The target was thioredoxin from Alphaproteobacteria.

Target sequence: MKRRDFLTLGALGTAALALPSVALGDELVYRPGIVEQELKAGRLVLLDFYAPWCGTCRAQRRVIEALRAENPEYDRRIAFVEVDWDSHRKAEITRKLKIPRRSTLVLLSPEGEVGRVVAETSREAIKGLLDWAVEGS

Starting nanobody (VHH), numbered sequentially along the chain: QVQLVESGGGLVQVGGSLRLSCVVSGSISDSNIMGWYRQAPGKRREMVADINYNGLTKYAGSVKGRFTISRDNAKKTSYLQMNNVKPEDTGVYYCRLLSIGEYWGQGTQVTVSS

Modelled complex:
């Protein structure tokens, strides 16, 4: 009777290989429930109200990407969530948080909103917001 | 021009209390974070407490339960109430503001004596 070990091979191969790239600074895409999910997982949430046609948004993104590359603690402590401005400008999350425009960054904790940056592109302002998540650890 | 002025530092006995104040002048955003940092001789500056505009707070583990940060938004002032002070609380205490930029006060000395 032939008992094959390839069933164990198949189970091993699929589970182990699927995950590594997800943990390396990926940006999540907003959908209802994602904020609550990430907060329960123990991360703060940065909402990035972004439009691809927005120069200020791209400048903010460059600063965030540079900060994340310089300090991996940001990725451990913060879930970075893009909120597409064109599809969410009248959405519940946008109205509830009173988001005034694209190029708004909002840091959320389980206890509430930590702070926000509106149309600011300076490294100082953006870094100062993100540092709430990593200071005091 | 944003300026931060600390006050309330000085000598305090072990187990005593001290209250620090930081007054901010100039134009600042509503989404600012005020904080207190400290530096002992030969050590790095470390976070003591932060408070956001809405009153959400964060503390260093070494001061949790002993120190309280608060703020008065109308006066653009933060306060650090230091209770049950210990010798390791000795250092220069700096007020920090995160608004459009990051700003620091000149610092105020706190010395805990037995």
């Amino acid at each position: 009777m032939k008992r094959r070990d390839f069933l164990t091979l198949g189970a091993l191969g699929t589970a182990a290989l699927a995950l590594p790239s997800v943990a390396l600074g990926d940006e999540l895409v907003y959908r209802p429930g994602i904020v609550e999910q990430e907060l329960k997982a123990g991360r703060l949430v940065l909402l990035d109200f972004y439009a691809p046609w927005c120069g200020t948004c791209r400048a903010q993104r460059r600063v965030i990407e540079a900060l994340r590359a310089e300090n991996p603690e940001y990725d451990r402590r913060i879930a970075f969530v893009e909120v597409d401005w064109d599809s969410h400008r009248k959405a519940e999350i946008t109205r509830k948080l009173k988001i005034p425009r694209r190029s708004t960054l909002v840091l959320l904790s389980p206890e509430g909103e930590v702070g926000r940056v509106v149309a600011e592109t300076s490294r100082e302002a953006i870094k100062g917001l993100l540092d709430w998540a990593v200071e005091g650890s | 021009q944003v300026q931060l002025v600390e006050s309330g530092g000085g000598l305090v006995q072990v187990g005593g209390s001290l209250r620090l104040s930081c007054v901010v002048s100039g134009s600042i955003s509503d989404s600012n974070i005020m904080g207190w940092y400290r530096q002992a001789p030969g050590k790095r500056r470390e976070m003591v407490a932060d408070i956001n505009y809405n009153g959400l707070t964060k503390y260093a583990g070494s001061v949790k339960g002993r120190f309280t940060i608060s703020r008065d938004n109308a006066k653009k002032t933060s306060y650090l109430q230091m209770n049950n002070v210990k010798p390791e609380d000795t250092g220069v205490y700096y007020c920090r503001l995160l608004s459009i930029g990051e700003y620091w006060g000149q610092g105020t000395q706190v010395t805990v004596s037995s």

All structures, and the direction of every shift in binding, were computational predictions that no measurement confirmed.

The first mutant combined p.Leu56Ile and p.Gly101Met and was computed to be strongly unfavorable against the starting nanobody, which remained the parent sequence. Binder Leu56, in CDR2, had rested against target Glu111 and Trp132, while Gly101, in CDR3, had no steady partner. The mutant could not be placed reliably on the target, so its contacts were unknown and neither change could be singled out.

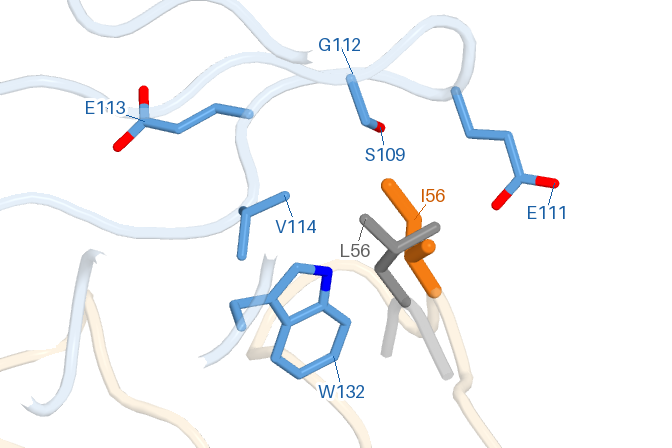
The p.Leu56Ile site, with the old side chain in gray, the new one in orange, and target residues including Glu111, Val114 and Trp132 in blue. These views use one predicted model apiece and draw its polar contacts as dashes; the text goes by what most predictions agree on, which may be fewer bonds.

Pairing p.Tyr53His in CDR2 with p.Ile100Tyr in CDR3 was computed to be strongly favorable. Binder Tyr53 had made no lasting contact, whereas His53 grazed target Glu113 and Val114. Binder Ile100 had brushed target Glu120, Ser122 and Ala125, and Tyr100 reached only Glu120. Such faint contacts did not explain so large a gain or show which change mattered. Both entered the parent sequence.

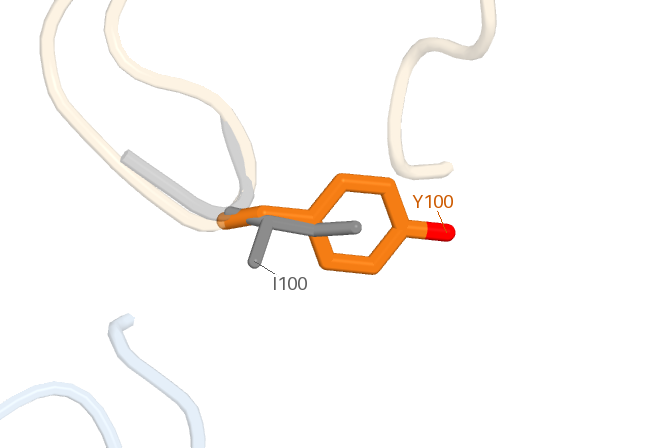
The p.Ile100Tyr site, with the old binder laid onto the new pose and no target residue near enough to draw.

A mutant carrying p.Ser31Tyr in CDR1 and p.Ile51Phe in CDR2 was computed to be highly unfavorable and was dropped. Binder Ser31 had hydrogen-bonded to target Glu113 and lain against Arg116; tyrosine touched both but lacked the bond. Binder Phe51 also gave up the light contact of Ile51 with target Trp132. The missing hydrogen bond was a plausible cost, although the larger residue at 51 could also have disturbed the nanobody itself.

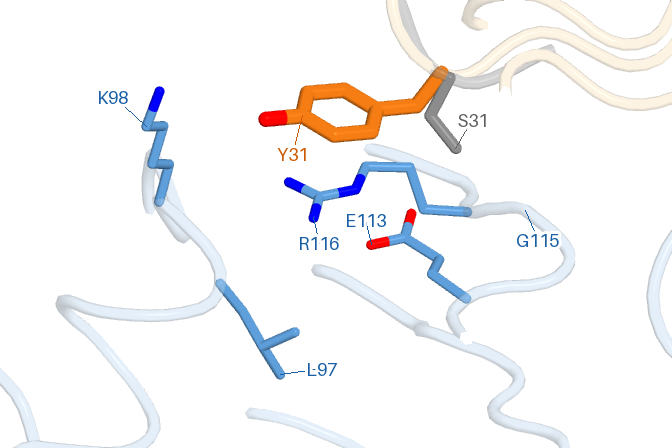
The p.Ser31Tyr change beside target Leu97, Lys98, Glu113, Gly115 and Arg116.

On its own, p.Ile33Phe in CDR1 was computed to be strongly unfavorable. Isoleucine had sat against target Val114 and Trp132, and phenylalanine kept these while reaching Gly115 and Leu129. Binder Ser31 and Lys58 gained bonds to the target backbone, but Ser31 lost its bond to target Glu113, Lys58 left Ser137, and binder Leu98 left Leu129. The ring suited this hydrophobic patch chemically, yet its bulk probably shifted the surrounding interface. Ile33 stayed.

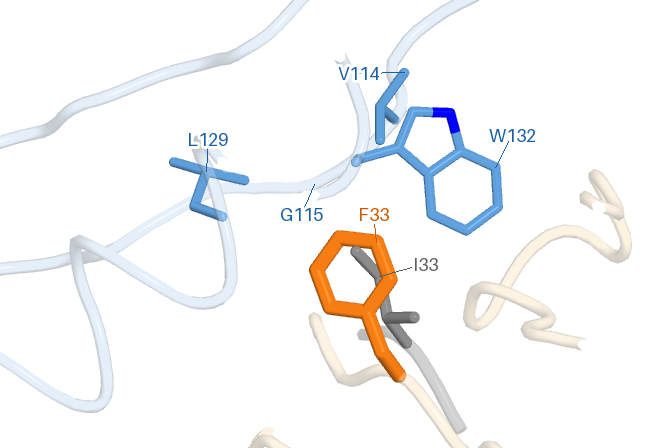
The p.Ile33Phe change among target Val114, Gly115, Leu129 and Trp132.

The single change p.Ser31Leu was also computed to be very unfavorable. Leucine only skimmed target Glu113 and Arg116 and had no hydroxyl to bond with Glu113. Binder Ile33 picked up target Gly115, but binder Lys58 and Tyr59 lost their hold on Ser137. This isolated result suggested that the charged surface opposite position 31 preferred a small polar partner, and serine was retained.

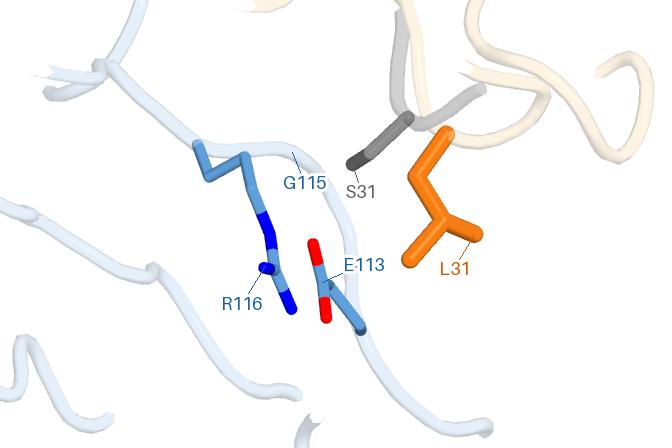
The p.Ser31Leu change with target Glu113, Gly115 and Arg116.

Together, p.Asp50Tyr in CDR2 and p.Gly101Ala in CDR3 were computed to be favorable, and both joined the parent sequence. Binder Asp50 had touched target Trp132; Tyr50 lay against both Trp132 and Glu135. Ala101 lost glycine's marginal contacts with target Glu120 and Ala125. Among other shifts, binder Ser31 exchanged its bond to target Glu113 for one to the Arg116 backbone, and binder Gly61 formed a backbone bond with target Gly136. Replacing a negative charge near Glu135 with an aromatic ring was a reasonable explanation, though this mutant did not separate the changes.

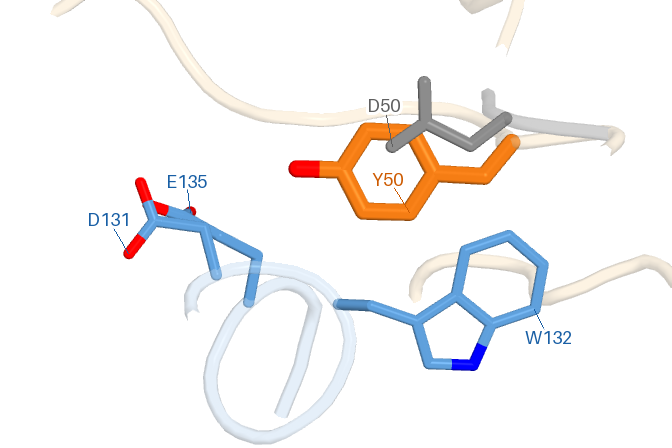
The p.Asp50Tyr change next to target Asp131, Trp132 and Glu135.

Introduced into the updated parent sequence, p.Ile33Phe was again computed to be strongly unfavorable. The ring added target Leu129 to the existing Trp132 contact, and binder Tyr37 gained a hydrogen bond to Glu135. However, binder Ser31 lost its bond to the target Arg116 backbone and binder Asn52 came away from Trp132. Extra contact at position 33 once more appeared to come at its neighbors' expense.

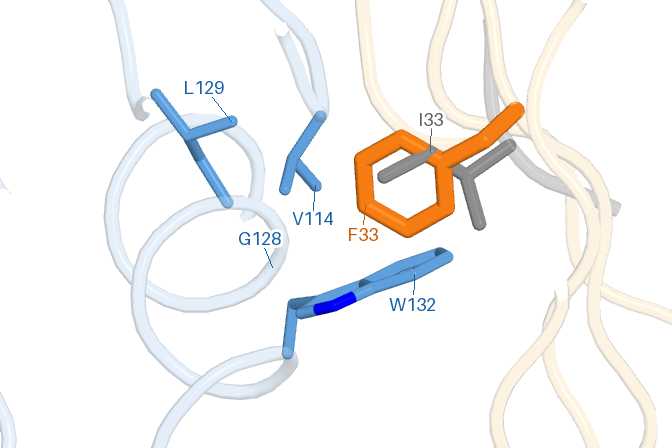
The p.Ile33Phe change with target Val114, Gly128, Leu129 and Trp132.

The CDR2 change p.Tyr59Arg was computed to be highly unfavorable and was not kept. Both tyrosine and arginine merely grazed target Gly136, while the mutant added a bond from binder Tyr50 to target Glu135 and brought binder Glu102 against target Glu124. The contacts at position 59 did not explain the result. Tyrosine may have supported the nanobody's own structure there.

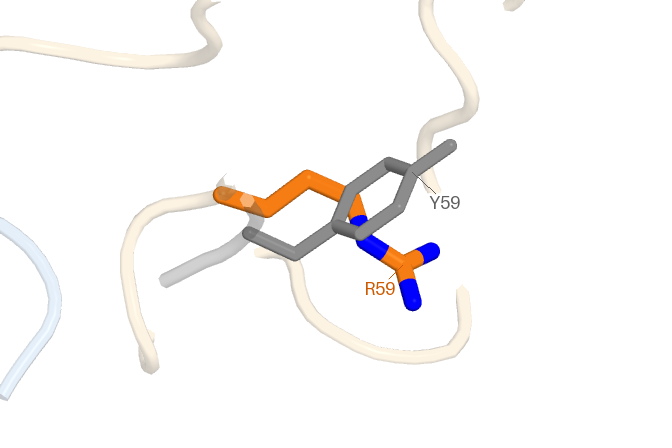
The p.Tyr59Arg site, with no target residue close enough to be shown.

Combining p.Ile33Phe with the reversion p.Tyr50Asp was computed to be strongly unfavorable. Binder Phe33 touched target Val114 and Leu129 as well as Trp132, while Asp50 kept Trp132 but lost Glu135. The backbone bond between binder Gly61 and target Gly136 also disappeared. Because phenylalanine alone had already done badly, the cost of restoring aspartate could not be judged. The parent sequence stood.

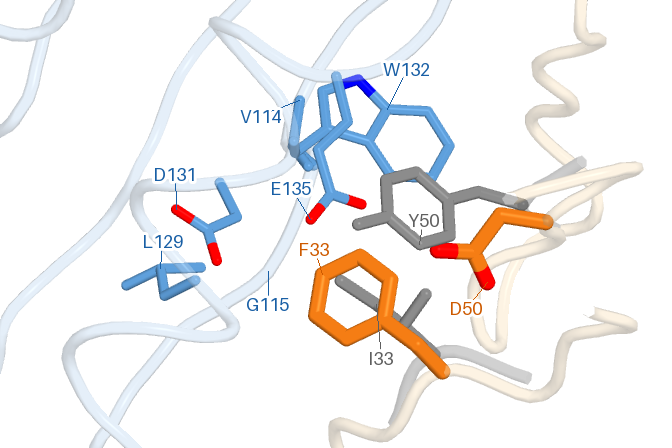
The p.Ile33Phe and p.Tyr50Asp changes amid target residues including Val114, Leu129, Trp132 and Glu135.

The charge reversal p.Lys58Glu, in CDR2, was computed to be very unfavorable. Lysine had lain against target Trp132 and hydrogen-bonded to the backbone of Trp132 and Glu135; the mutant gave no trustworthy model of the complex. Glutamate could not donate those bonds and would have brought negative charge toward an acidic stretch of the target, which probably accounted for the loss.

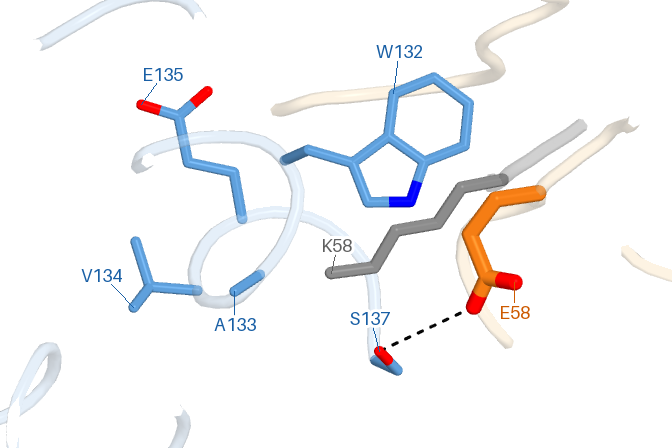
The p.Lys58Glu change near target Trp132, Ala133, Val134, Glu135 and Ser137.

With p.Ser31Arg in CDR1 and p.Leu98Lys in CDR3, the next mutant was computed to be strongly unfavorable. In the parent sequence, Ser31 bonded to the target Arg116 backbone and Leu98 covered Ala125, Gly128 and Leu129 on the target helix. The mutant's position was uncertain. Arginine might have been repelled by Arg116, or lysine might have suited the nonpolar helix face poorly, but neither was tested alone.

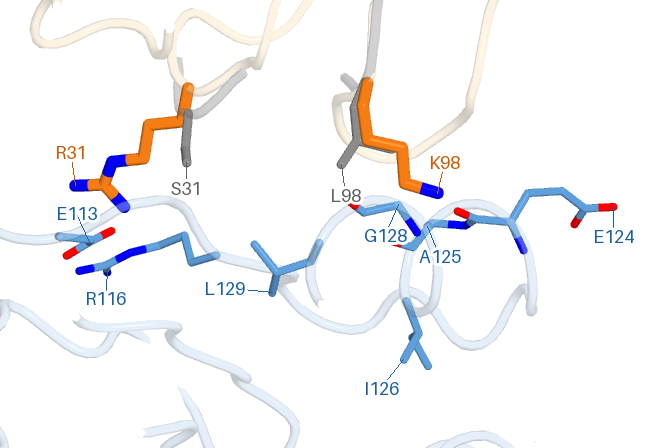
The p.Ser31Arg and p.Leu98Lys mutant laid onto the earlier pose, with target residues including Glu113, Arg116, Ala125 and Leu129.

The CDR1 pair p.Ser31Asn and p.Ile33Thr was likewise computed to be highly unfavorable and was discarded. Binder Ser31 had bonded to the backbone of target Arg116 and Ile33 had met Trp132, but no dependable arrangement emerged for their replacements. Threonine would have offered the tryptophan less hydrophobic surface, and asparagine, although polar, may have been too large.

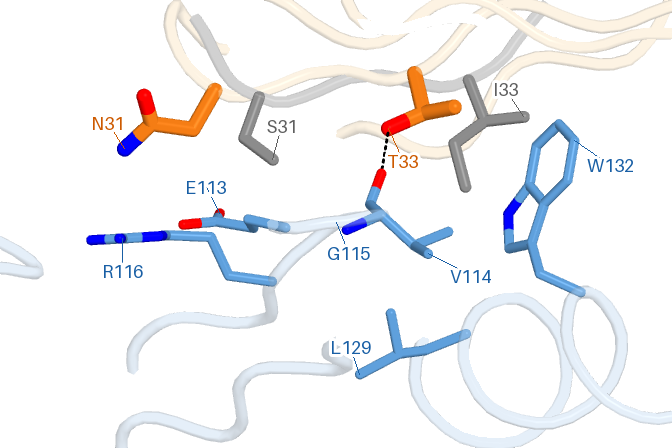
The p.Ser31Asn and p.Ile33Thr changes with target residues including Glu113, Val114, Arg116 and Trp132.

In CDR3, p.Glu102Leu was computed to be favorable and became part of the parent sequence. Glutamate had only brushed target Glu124, whereas leucine settled against it. Binder Ser31 regained its bond to target Glu113, Ile33 returned to Val114, and framework Tyr37 bonded to Glu135, although contacts such as the bond from binder Gly61 to target Gly136 lapsed. The gain belonged to this change alone, probably because leucine removed repulsion between like charges and could lie along the nonpolar part of Glu124.

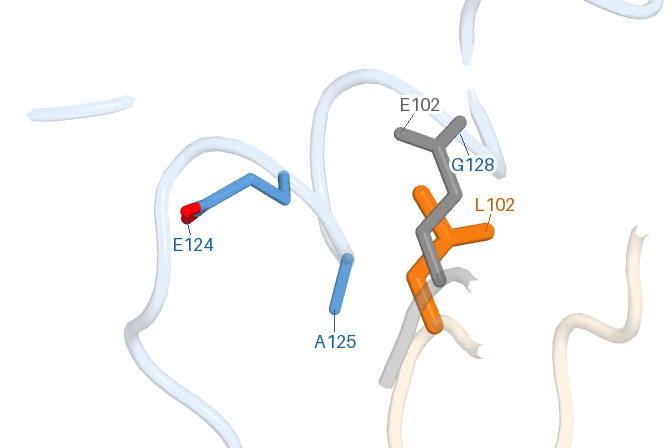
The p.Glu102Leu change beside target Glu124, Ala125 and Gly128.

A mutant bearing p.Thr57Tyr in CDR2 and p.Arg96Thr in CDR3 was computed to be roughly neutral, so the parent sequence was kept. Binder position 57 skimmed target Trp132 with either side chain, and Thr96 lost arginine's slight contact with target Gly128. Binder Tyr100 gained target Arg116 and Val118, while Tyr37 and Tyr50 lost their bonds to Glu135. These gains and losses may have offset each other.

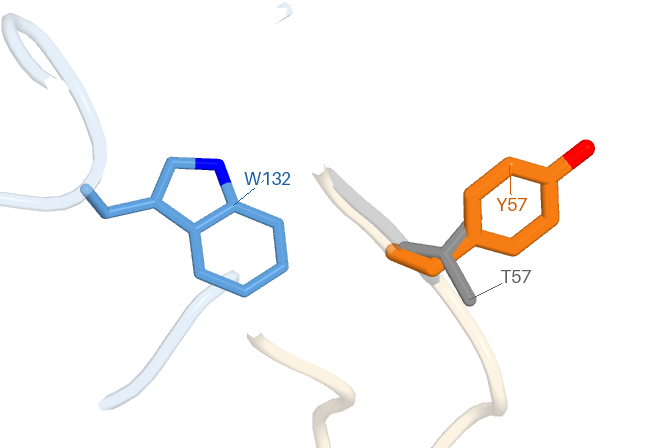
The p.Thr57Tyr change with target Trp132.

Within CDR2, p.Tyr50Trp plus p.Asn52Asp was computed to be unfavorable. Tryptophan spread across target Asp131, Trp132 and Glu135 but lacked tyrosine's hydrogen bond to Glu135. Binder Asn52 had bonded to the backbone of target Glu113 and Val114 and touched Val114 and Trp132; aspartate retained only Trp132. New contacts between binder Tyr100 and target Arg116 evidently did not compensate. The loss of a well-placed hydrogen-bond donor at either position could have explained the outcome, and neither change was kept.

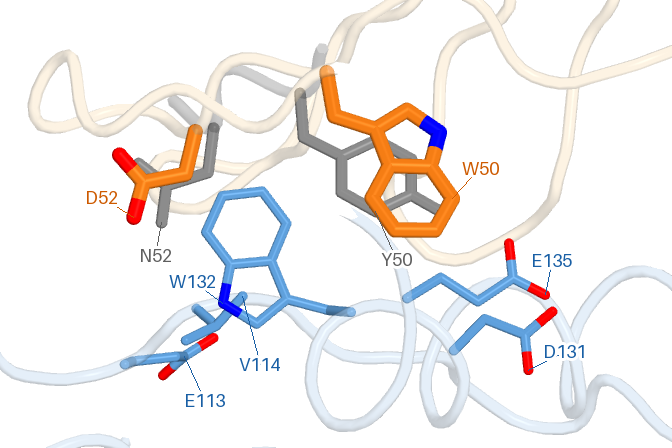
The p.Tyr50Trp and p.Asn52Asp changes with target Glu113, Val114, Asp131, Trp132 and Glu135.

Another CDR2 pair, p.Tyr50Gln and p.Lys58Met, was computed to be unfavorable as well. Glutamine stayed against target Trp132 without bonding to Glu135. Methionine touched Trp132 and Glu135 but gave up lysine's bonds to their backbone and its contact with Ser137. Much of the packing survived, which suggested that the hydrogen bonds mattered, though the share of each change was unknown.

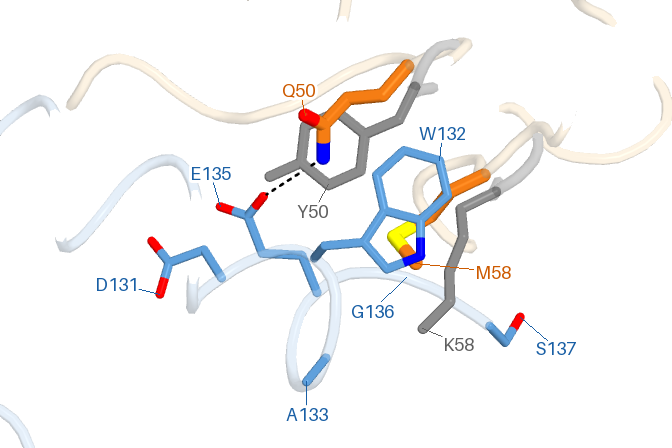
The p.Tyr50Gln and p.Lys58Met changes near target residues including Trp132, Glu135 and Ser137.

Joining p.Ile33Phe with p.Lys58Phe was computed to be strongly unfavorable. Binder Ile33 had contacted target Val114 and Trp132, and Lys58 had bonded to the backbone of Trp132 and Glu135; the mutant could not be positioned with confidence. The ring at 58 could not have supplied those bonds, but the change at 33 might have been enough to cause the decline.

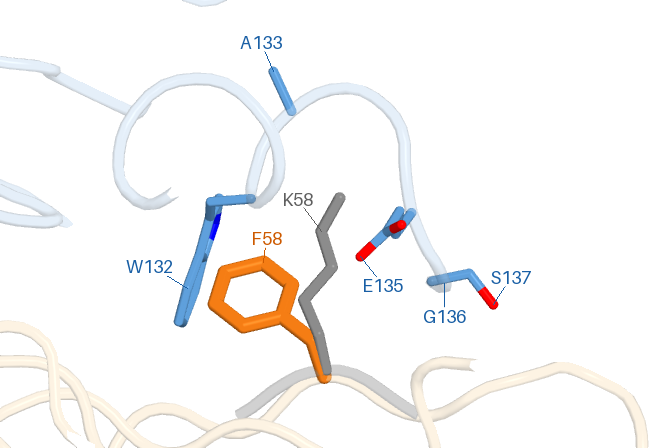
The p.Lys58Phe site in the mutant laid onto the earlier pose, with target residues including Trp132, Glu135 and Ser137.

The best design carried p.Asp50Tyr, p.Tyr53His, p.Ile100Tyr, p.Gly101Ala and p.Glu102Leu. It was computed to be strongly favorable relative to the starting nanobody, and its interface was predicted with confidence.

Final sequence: QVQLVESGGGLVQVGGSLRLSCVVSGSISDSNIMGWYRQAPGKRREMVAYINHNGLTKYAGSVKGRFTISRDNAKKTSYLQMNNVKPEDTGVYYCRLLSYALYWGQGTQVTVSS

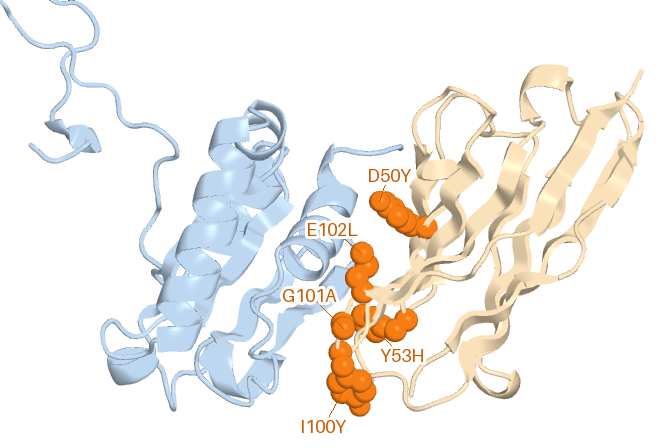
The whole final complex, with the target in pale blue, the binder in pale orange and the side chains that differ from the start as orange spheres.

Overall, the predictions favored a binder that surrounded target Trp132 with Ile33, Tyr50, Asn52, Leu56 and Lys58 and placed hydrogen bonds on either side of it. Along the target strand, they favored a small hydroxyl-bearing Ser31 facing Glu113 and Arg116, and the amide of Asn52 bonding to the Glu113 and Val114 backbone. Toward the target's C terminus, they favored the long, positive Lys58 as a donor to the backbone, with binder Tyr37 and Tyr50 bonding to Glu135. On the target helix, they favored aliphatic side chains, with binder Leu98 against Ala125 and Leu129 and Leu102 against Glu124. Binder His53 and Tyr100 were supported only as a pair, as were Tyr50 and Ala101.

The predictions argued against glutamate at binder positions 58 and 102, leucine at 31, phenylalanine at 33 and arginine at 59. Paired changes gave less direct warnings against other large residues at 31, acids at 50 and 52, and lysine at 98. Added contact alone was a poor guide, since phenylalanine at 33 touched more of the target than isoleucine did and still weakened predicted binding.